# Substitutions in an antibody Fv against a Legionella avidin family protein

The target, an avidin family protein from Legionella: MNLKALCFTTMMASAALAQPLYSEQNNSLTFKNKRGSLLELTIQSDNQISGYFTTAVASKSCPDAVGTKRPVTGYIVGNALTFSVVYPMCQSVLSISGNFTKNQNNIDTISILTHQAVDITHEGPGARFIGHDTYRKVS

The starting Fv (each chain numbered sequentially, heavy and light residues prefixed H: and L:, target residues unprefixed): VH: QVQLVQSGAEVKKPGASVKVSCKAFGYTFTDHIIHWVRQAPGQGLEWVGWIFPEEGHTNYAQKFQGRVTMTRDTSISTAYMELSRLRSDDTAVYYCARGSNRTSALDIWGQGTMVTVSS VL: DIQMTQSPSSVSASVGDRVTIACRASESVSEFLNWYQQRPGKAPQLLIYAADNLESGVPSRFSGSGSGTDFTLTINSLQPEDFATYYCQQLYTILRTFGGGTKLEIK

Every structure and outcome here is a computed prediction, and none rests on a binding experiment.

## The heavy-chain loops CDR-H2 and CDR-H3

What does H:His57→Ile do in CDR-H2, where the histidine only grazes Lys69 of the target? Predicted affinity rises, and this variant becomes the parent sequence, the one on which further substitutions are made.

The isoleucine lightly touches Thr68, Arg70 and Met89, and the whole Fv shifts on the target. H:Asn101 gains a hydrogen bond to Gln91, L:Phe32 meets Ala58, and L:Tyr92 meets Val57. In exchange, H:Asp31 gives up its packing against Pro88 and its backbone hydrogen bond with Met89, while H:Glu54 loses its salt bridge to Arg70. The benefit probably owes more to this new seating than to the isoleucine's own faint contacts.

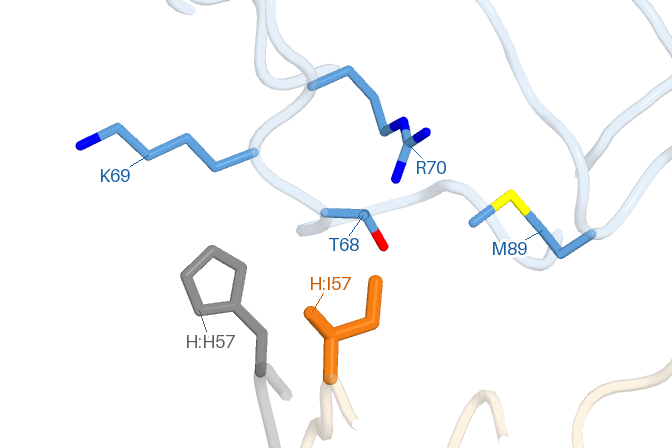
H:His57→Ile beside Thr68, Lys69, Arg70 and Met89, with the old side chain in gray, the new one in orange and target residues in blue. These views use one predicted model apiece and draw its polar contacts as dashes; the text follows the consensus of the predictions, so the two can differ.

In CDR-H3, H:Ser104 nestles against Pro63 and Asp64, in a short helical stretch of the target, and hydrogen bonds to the Asp64 backbone. How does H:Ser104→Asp fare? It is predicted to be very harmful, and the Fv can no longer be placed reliably on the target. The site probably needs a small hydrogen bond donor. Aspartate is larger, cannot donate as a hydroxyl does, and would bring its negative charge close to that of Asp64.

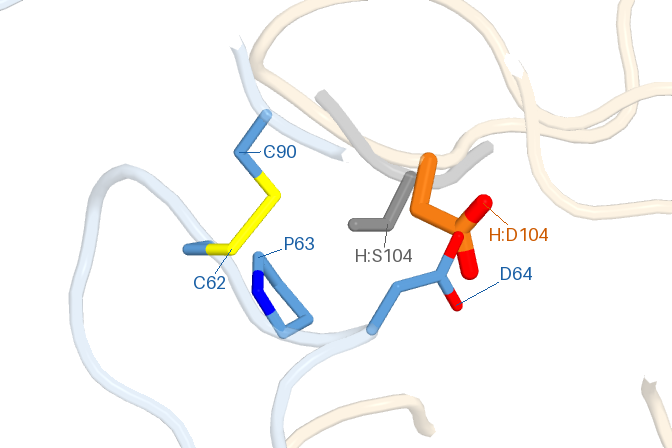
H:Ser104→Asp, laid onto the parent's pose, with Cys62, Pro63, Asp64 and Cys90.

And H:Arg102→Asn, in the same loop, where the arginine lies against Glu123? Predicted affinity falls steeply, leaving no trustworthy model of the complex. A long, positive side chain is a natural partner for a glutamate on a target loop, and the short, neutral asparagine presumably lacks both the reach and the attraction.

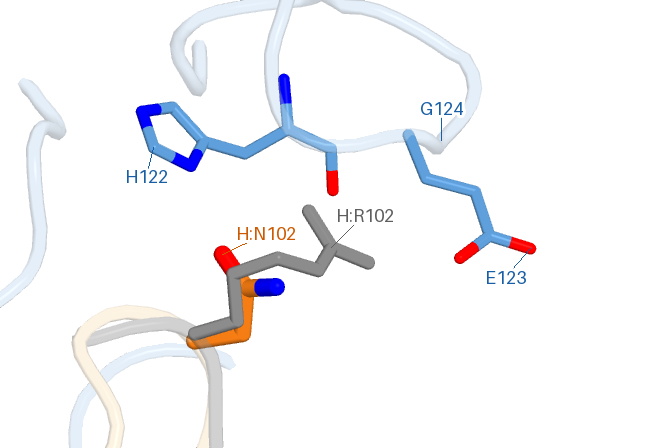
H:Arg102→Asn, superimposed on the parent's pose, near His122, Glu123 and Gly124.

What if H:Glu55→Asp and H:Ser104→Gly come together, the first at a salt bridge with Arg70 and the second at the contact with Pro63 and Asp64? The pair is expected to hurt badly, and no dependable pose emerges. Aspartate keeps the charge but may fall short of Arg70, while glycine removes the serine hydroxyl and makes the loop more flexible. Either could account for the loss, and this round cannot separate them.

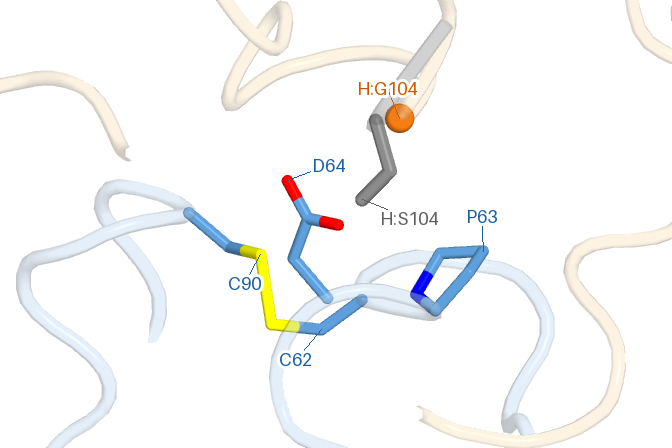
H:Ser104→Gly, laid onto the parent's pose, among Cys62, Pro63, Asp64 and Cys90.

## CDR-H1, CDR-L3 and the surface around Pro63 and Met89

Since the shift in pose, H:Asp31 only brushes Pro88, Met89 and Gln91, whereas L:Tyr92 rests on Val57 and Ala58 and shares a backbone hydrogen bond with Ala58. What follows from H:Asp31→Glu together with L:Tyr92→Ile? Predicted affinity is far lower, and the new contacts are too uncertain to describe. The tyrosine has more to lose, and a branched isoleucine may copy its flat ring poorly, but the longer acid in the heavy chain could also contribute.

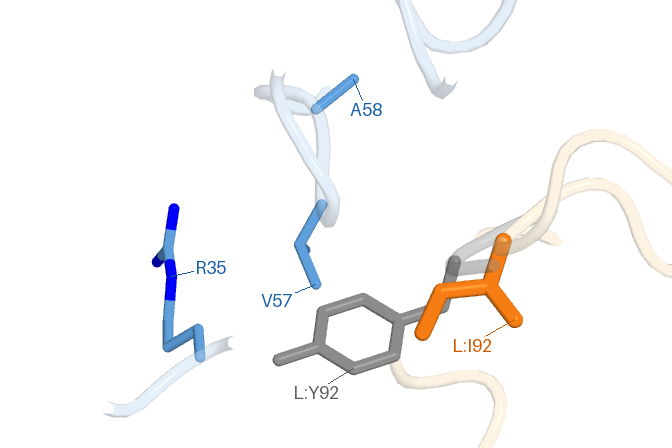
L:Tyr92→Ile with the target's Arg35, Val57 and Ala58.

Next door in CDR-L3, L:Leu91 leans on Pro63. What is the effect of L:Leu91→Ser? This substitution is predicted to be severely harmful, with no convincing placement of the Fv. Proline's ring offers a nonpolar surface that suits leucine. A small, polar serine probably leaves a gap there, or deprives the neighboring binder loops of support.

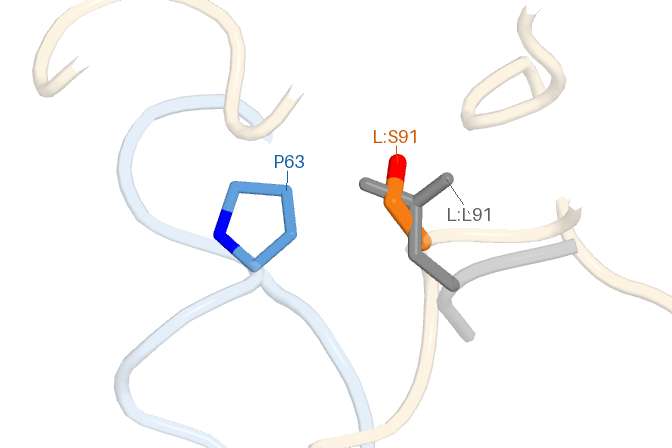
L:Leu91→Ser, superimposed on the parent's pose, next to Pro63.

H:Ile33 sits against Asp64 and Met89, and H:Ser100 just reaches Asp64. How does the interface respond to H:Ile33→Met plus H:Ser100→Asp? Predicted affinity falls a long way, and the complex has no reliable geometry. An added acid near Asp64 could be repelled, and flexible methionine may fill the space less snugly than isoleucine. With both changed at once, neither explanation is established.

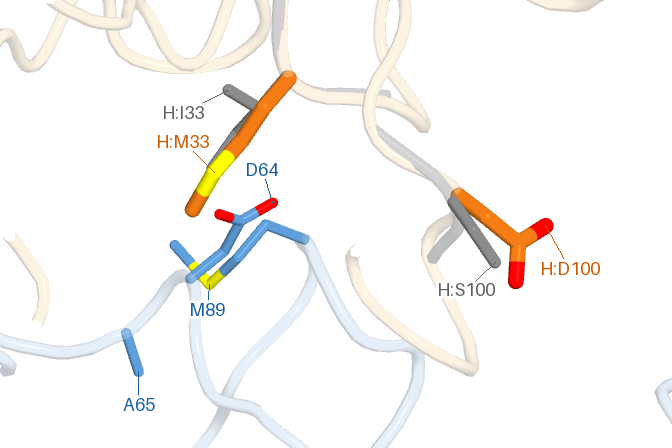
H:Ile33→Met and H:Ser100→Asp, laid onto the parent's pose, with Asp64, Ala65 and Met89.

What about H:Asn101→Arg, which replaces a CDR-H3 residue that touches Gln91 and hydrogen bonds to it? The substitution is predicted to be helpful, and it joins H:Ile57 in the parent sequence. Arginine trades the bond to Gln91 for one to the backbone of Pro88, and it lies along both Met89 and Gln91. Length is the likely advantage, since its carbon chain can cover this target loop while its tip donates to a backbone carbonyl.

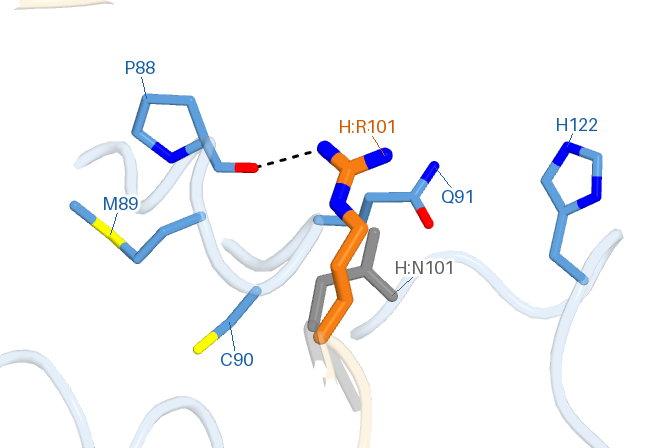
H:Asn101→Arg alongside Pro88, Met89, Cys90, Gln91 and His122.

## CDR-L1 and the tip of CDR-L3

L:Ser30 has no consistent partner on the target, and L:Ile94 contacts Gly67. Where do L:Ser30→Asp and L:Ile94→Pro take the design? Predicted affinity stays about level, so the parent sequence is retained.

The aspartate finds no steady partner either, while the proline covers Val66 and Gly67. Elsewhere, L:Leu91 picks up packing against Pro63, a contact that comes and goes between models. L:Tyr92 loses its contact with Val57, and L:Arg96 its hydrogen bond to the Asp64 backbone. These gains and losses may simply cancel.

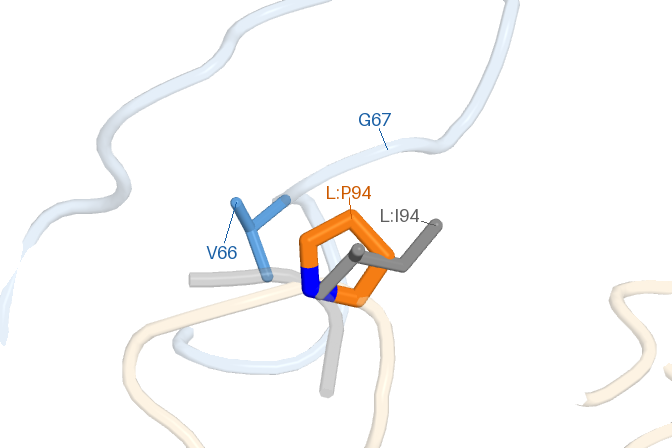
L:Ile94→Pro next to Val66 and Gly67.

The ring of L:Phe32 spreads across Ala58, Ser59, Lys60 and Pro63. What happens with L:Phe32→Leu? It is predicted to be harmless, but it brings no clear gain and is not carried forward. Leucine keeps Ala58 and Lys60, L:Leu91 takes up contact with Pro63, and H:Arg101 comes away from Met89. A smaller hydrophobic side chain seems sufficient here, perhaps because a neighbor covers the proline.

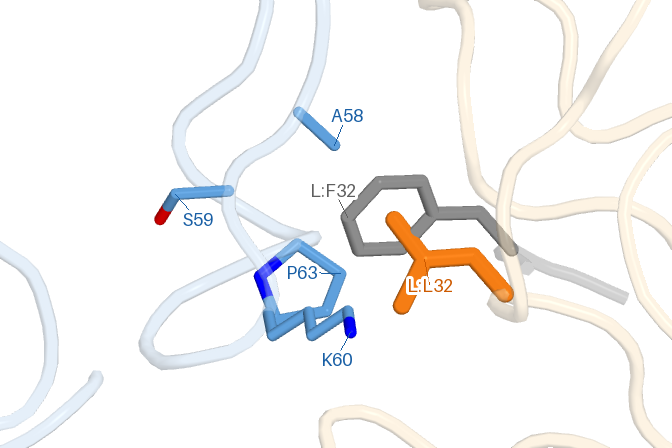
L:Phe32→Leu facing Ala58, Ser59, Lys60 and Pro63.

How does L:Ser30→Asp behave alone, given that the serine makes no lasting contact? Predicted affinity is essentially unchanged, and the parent sequence keeps its serine. The aspartate only skims Arg35. Opposite charges that meet so loosely, probably surrounded by water, tend to contribute little.

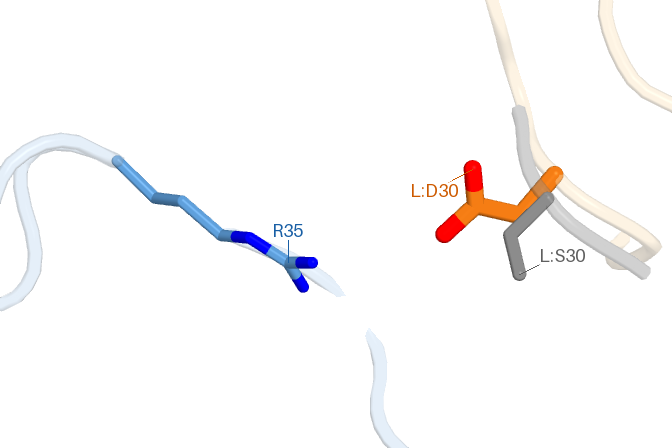
L:Ser30→Asp with the target's Arg35.

## CDR-H3 and CDR-L3 along Ala56 to Val66

H:Ser104 still lies against Pro63 and Asp64, and L:Tyr92 against Val57 and Ala58, each hydrogen bonded to the target's backbone. What comes of combining H:Ser104→Leu with L:Tyr92→Phe? Together they are expected to hurt greatly, and no credible pose is found. Phenylalanine removes only a hydroxyl, whereas leucine removes one and also adds bulk. The heavy-chain substitution is the likelier cause, since every variant lacking H:Ser104 fares badly, though this round does not isolate it.

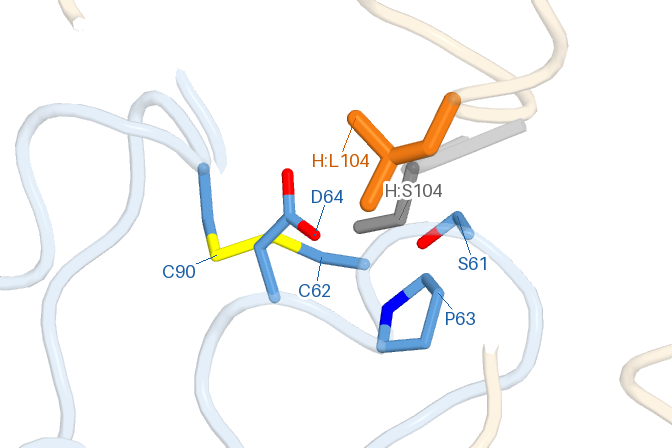
H:Ser104→Leu among Ser61, Cys62, Pro63, Asp64 and Cys90.

What does L:Tyr92→Asp do by itself, at that same contact with Val57 and Ala58? Predicted affinity is lower, and the tyrosine stays. Aspartate makes only glancing contact with Ala56, Ala58 and Val66, and the backbone hydrogen bond with Ala58 disappears. H:His35 also loses a hydrogen bond to Asp64, although L:Leu91 gains contact with Pro63. The broad ring probably helps hold CDR-L3 against this nonpolar stretch in a way that a short, charged group cannot.

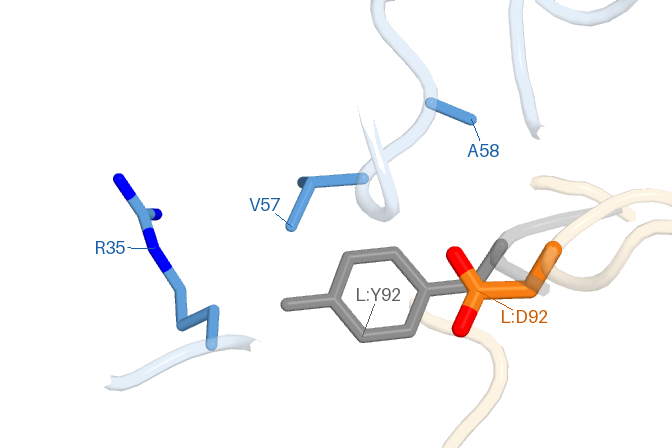
L:Tyr92→Asp near Arg35, Val57 and Ala58.

H:Thr103 lightly touches Pro63, and L:Thr93 does the same with Ala56 and Val66. What results from H:Thr103→His together with L:Thr93→Phe? Predicted affinity is higher, and both substitutions enter the parent sequence.

The histidine remains at the fringe of Pro63, the phenylalanine settles onto Val57, and H:Trp50 gains a hydrogen bond to the Asp64 backbone. An aromatic ring covering a valine is a plausible source of the gain, but the histidine might also adjust CDR-H3, so the credit belongs to the pair.

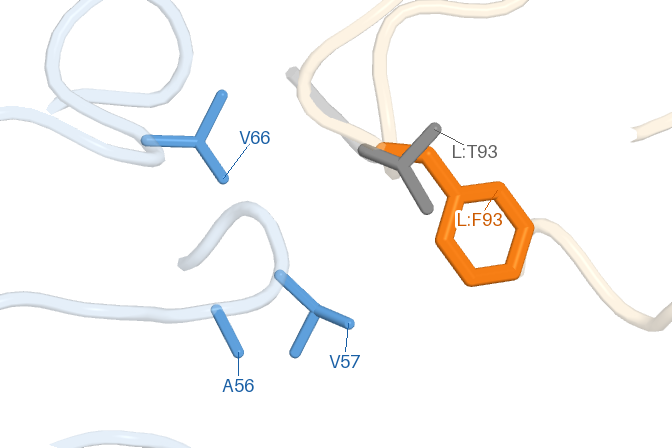
L:Thr93→Phe beside Ala56, Val57 and Val66.

## The whole interface

The best design of the series carries H:His57→Ile, H:Asn101→Arg, H:Thr103→His and L:Thr93→Phe. Its predicted affinity is far higher than that of the starting Fv, and its interface is modelled with confidence.

Its sequence: VH: QVQLVQSGAEVKKPGASVKVSCKAFGYTFTDHIIHWVRQAPGQGLEWVGWIFPEEGITNYAQKFQGRVTMTRDTSISTAYMELSRLRSDDTAVYYCARGSRRHSALDIWGQGTMVTVSS VL: DIQMTQSPSSVSASVGDRVTIACRASESVSEFLNWYQQRPGKAPQLLIYAADNLESGVPSRFSGSGSGTDFTLTINSLQPEDFATYYCQQLYFILRTFGGGTKLEIK

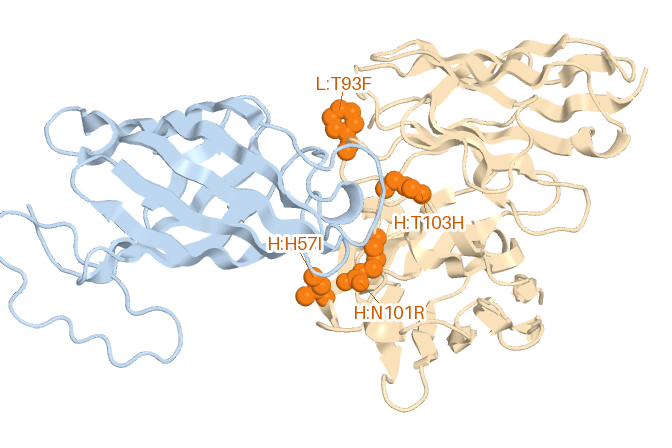
The whole final complex, with the target in pale blue, the binder in pale orange and side chains that differ from the start as orange spheres.

What, then, does this target want from a binder? The predictions favor a close fit around Pro63 and Asp64. L:Arg96 forms a salt bridge with Asp64, H:His35 hydrogen bonds to it, and H:Trp50, H:Ser104 and L:Arg96 bond to its backbone. Of these, only H:Ser104 is varied, and it appears to need a small side chain with a hydroxyl. Nearby, the hydrophobic L:Leu91 is strongly preferred to serine, even though its direct contact is intermittent.

On the heavy-chain side, the models favor long, positive side chains, with H:Arg101 along Pro88 to Gln91 and H:Arg102 against His122 and Glu123. Hydrophobic H:Ile33 and H:Phe52 cover Met89, H:Glu55 pairs with Arg70, and H:Ile57 is preferred to histidine at the edge. On the light-chain side, they favor nonpolar cover from Val57 to Lys60, supplied by L:Tyr92, L:Phe93 (assessed only together with H:His103) and L:Phe32, where leucine does about as well. L:Glu31 complements the charge of Lys60.

The predictions argue against adding acidic residues near Asp64, resizing H:Ser104, shortening and neutralizing H:Arg102, or trading L:Leu91 or L:Tyr92 for small polar residues. L:Ser30 and L:Ile94 tolerate the substitutions tried, with no predicted benefit.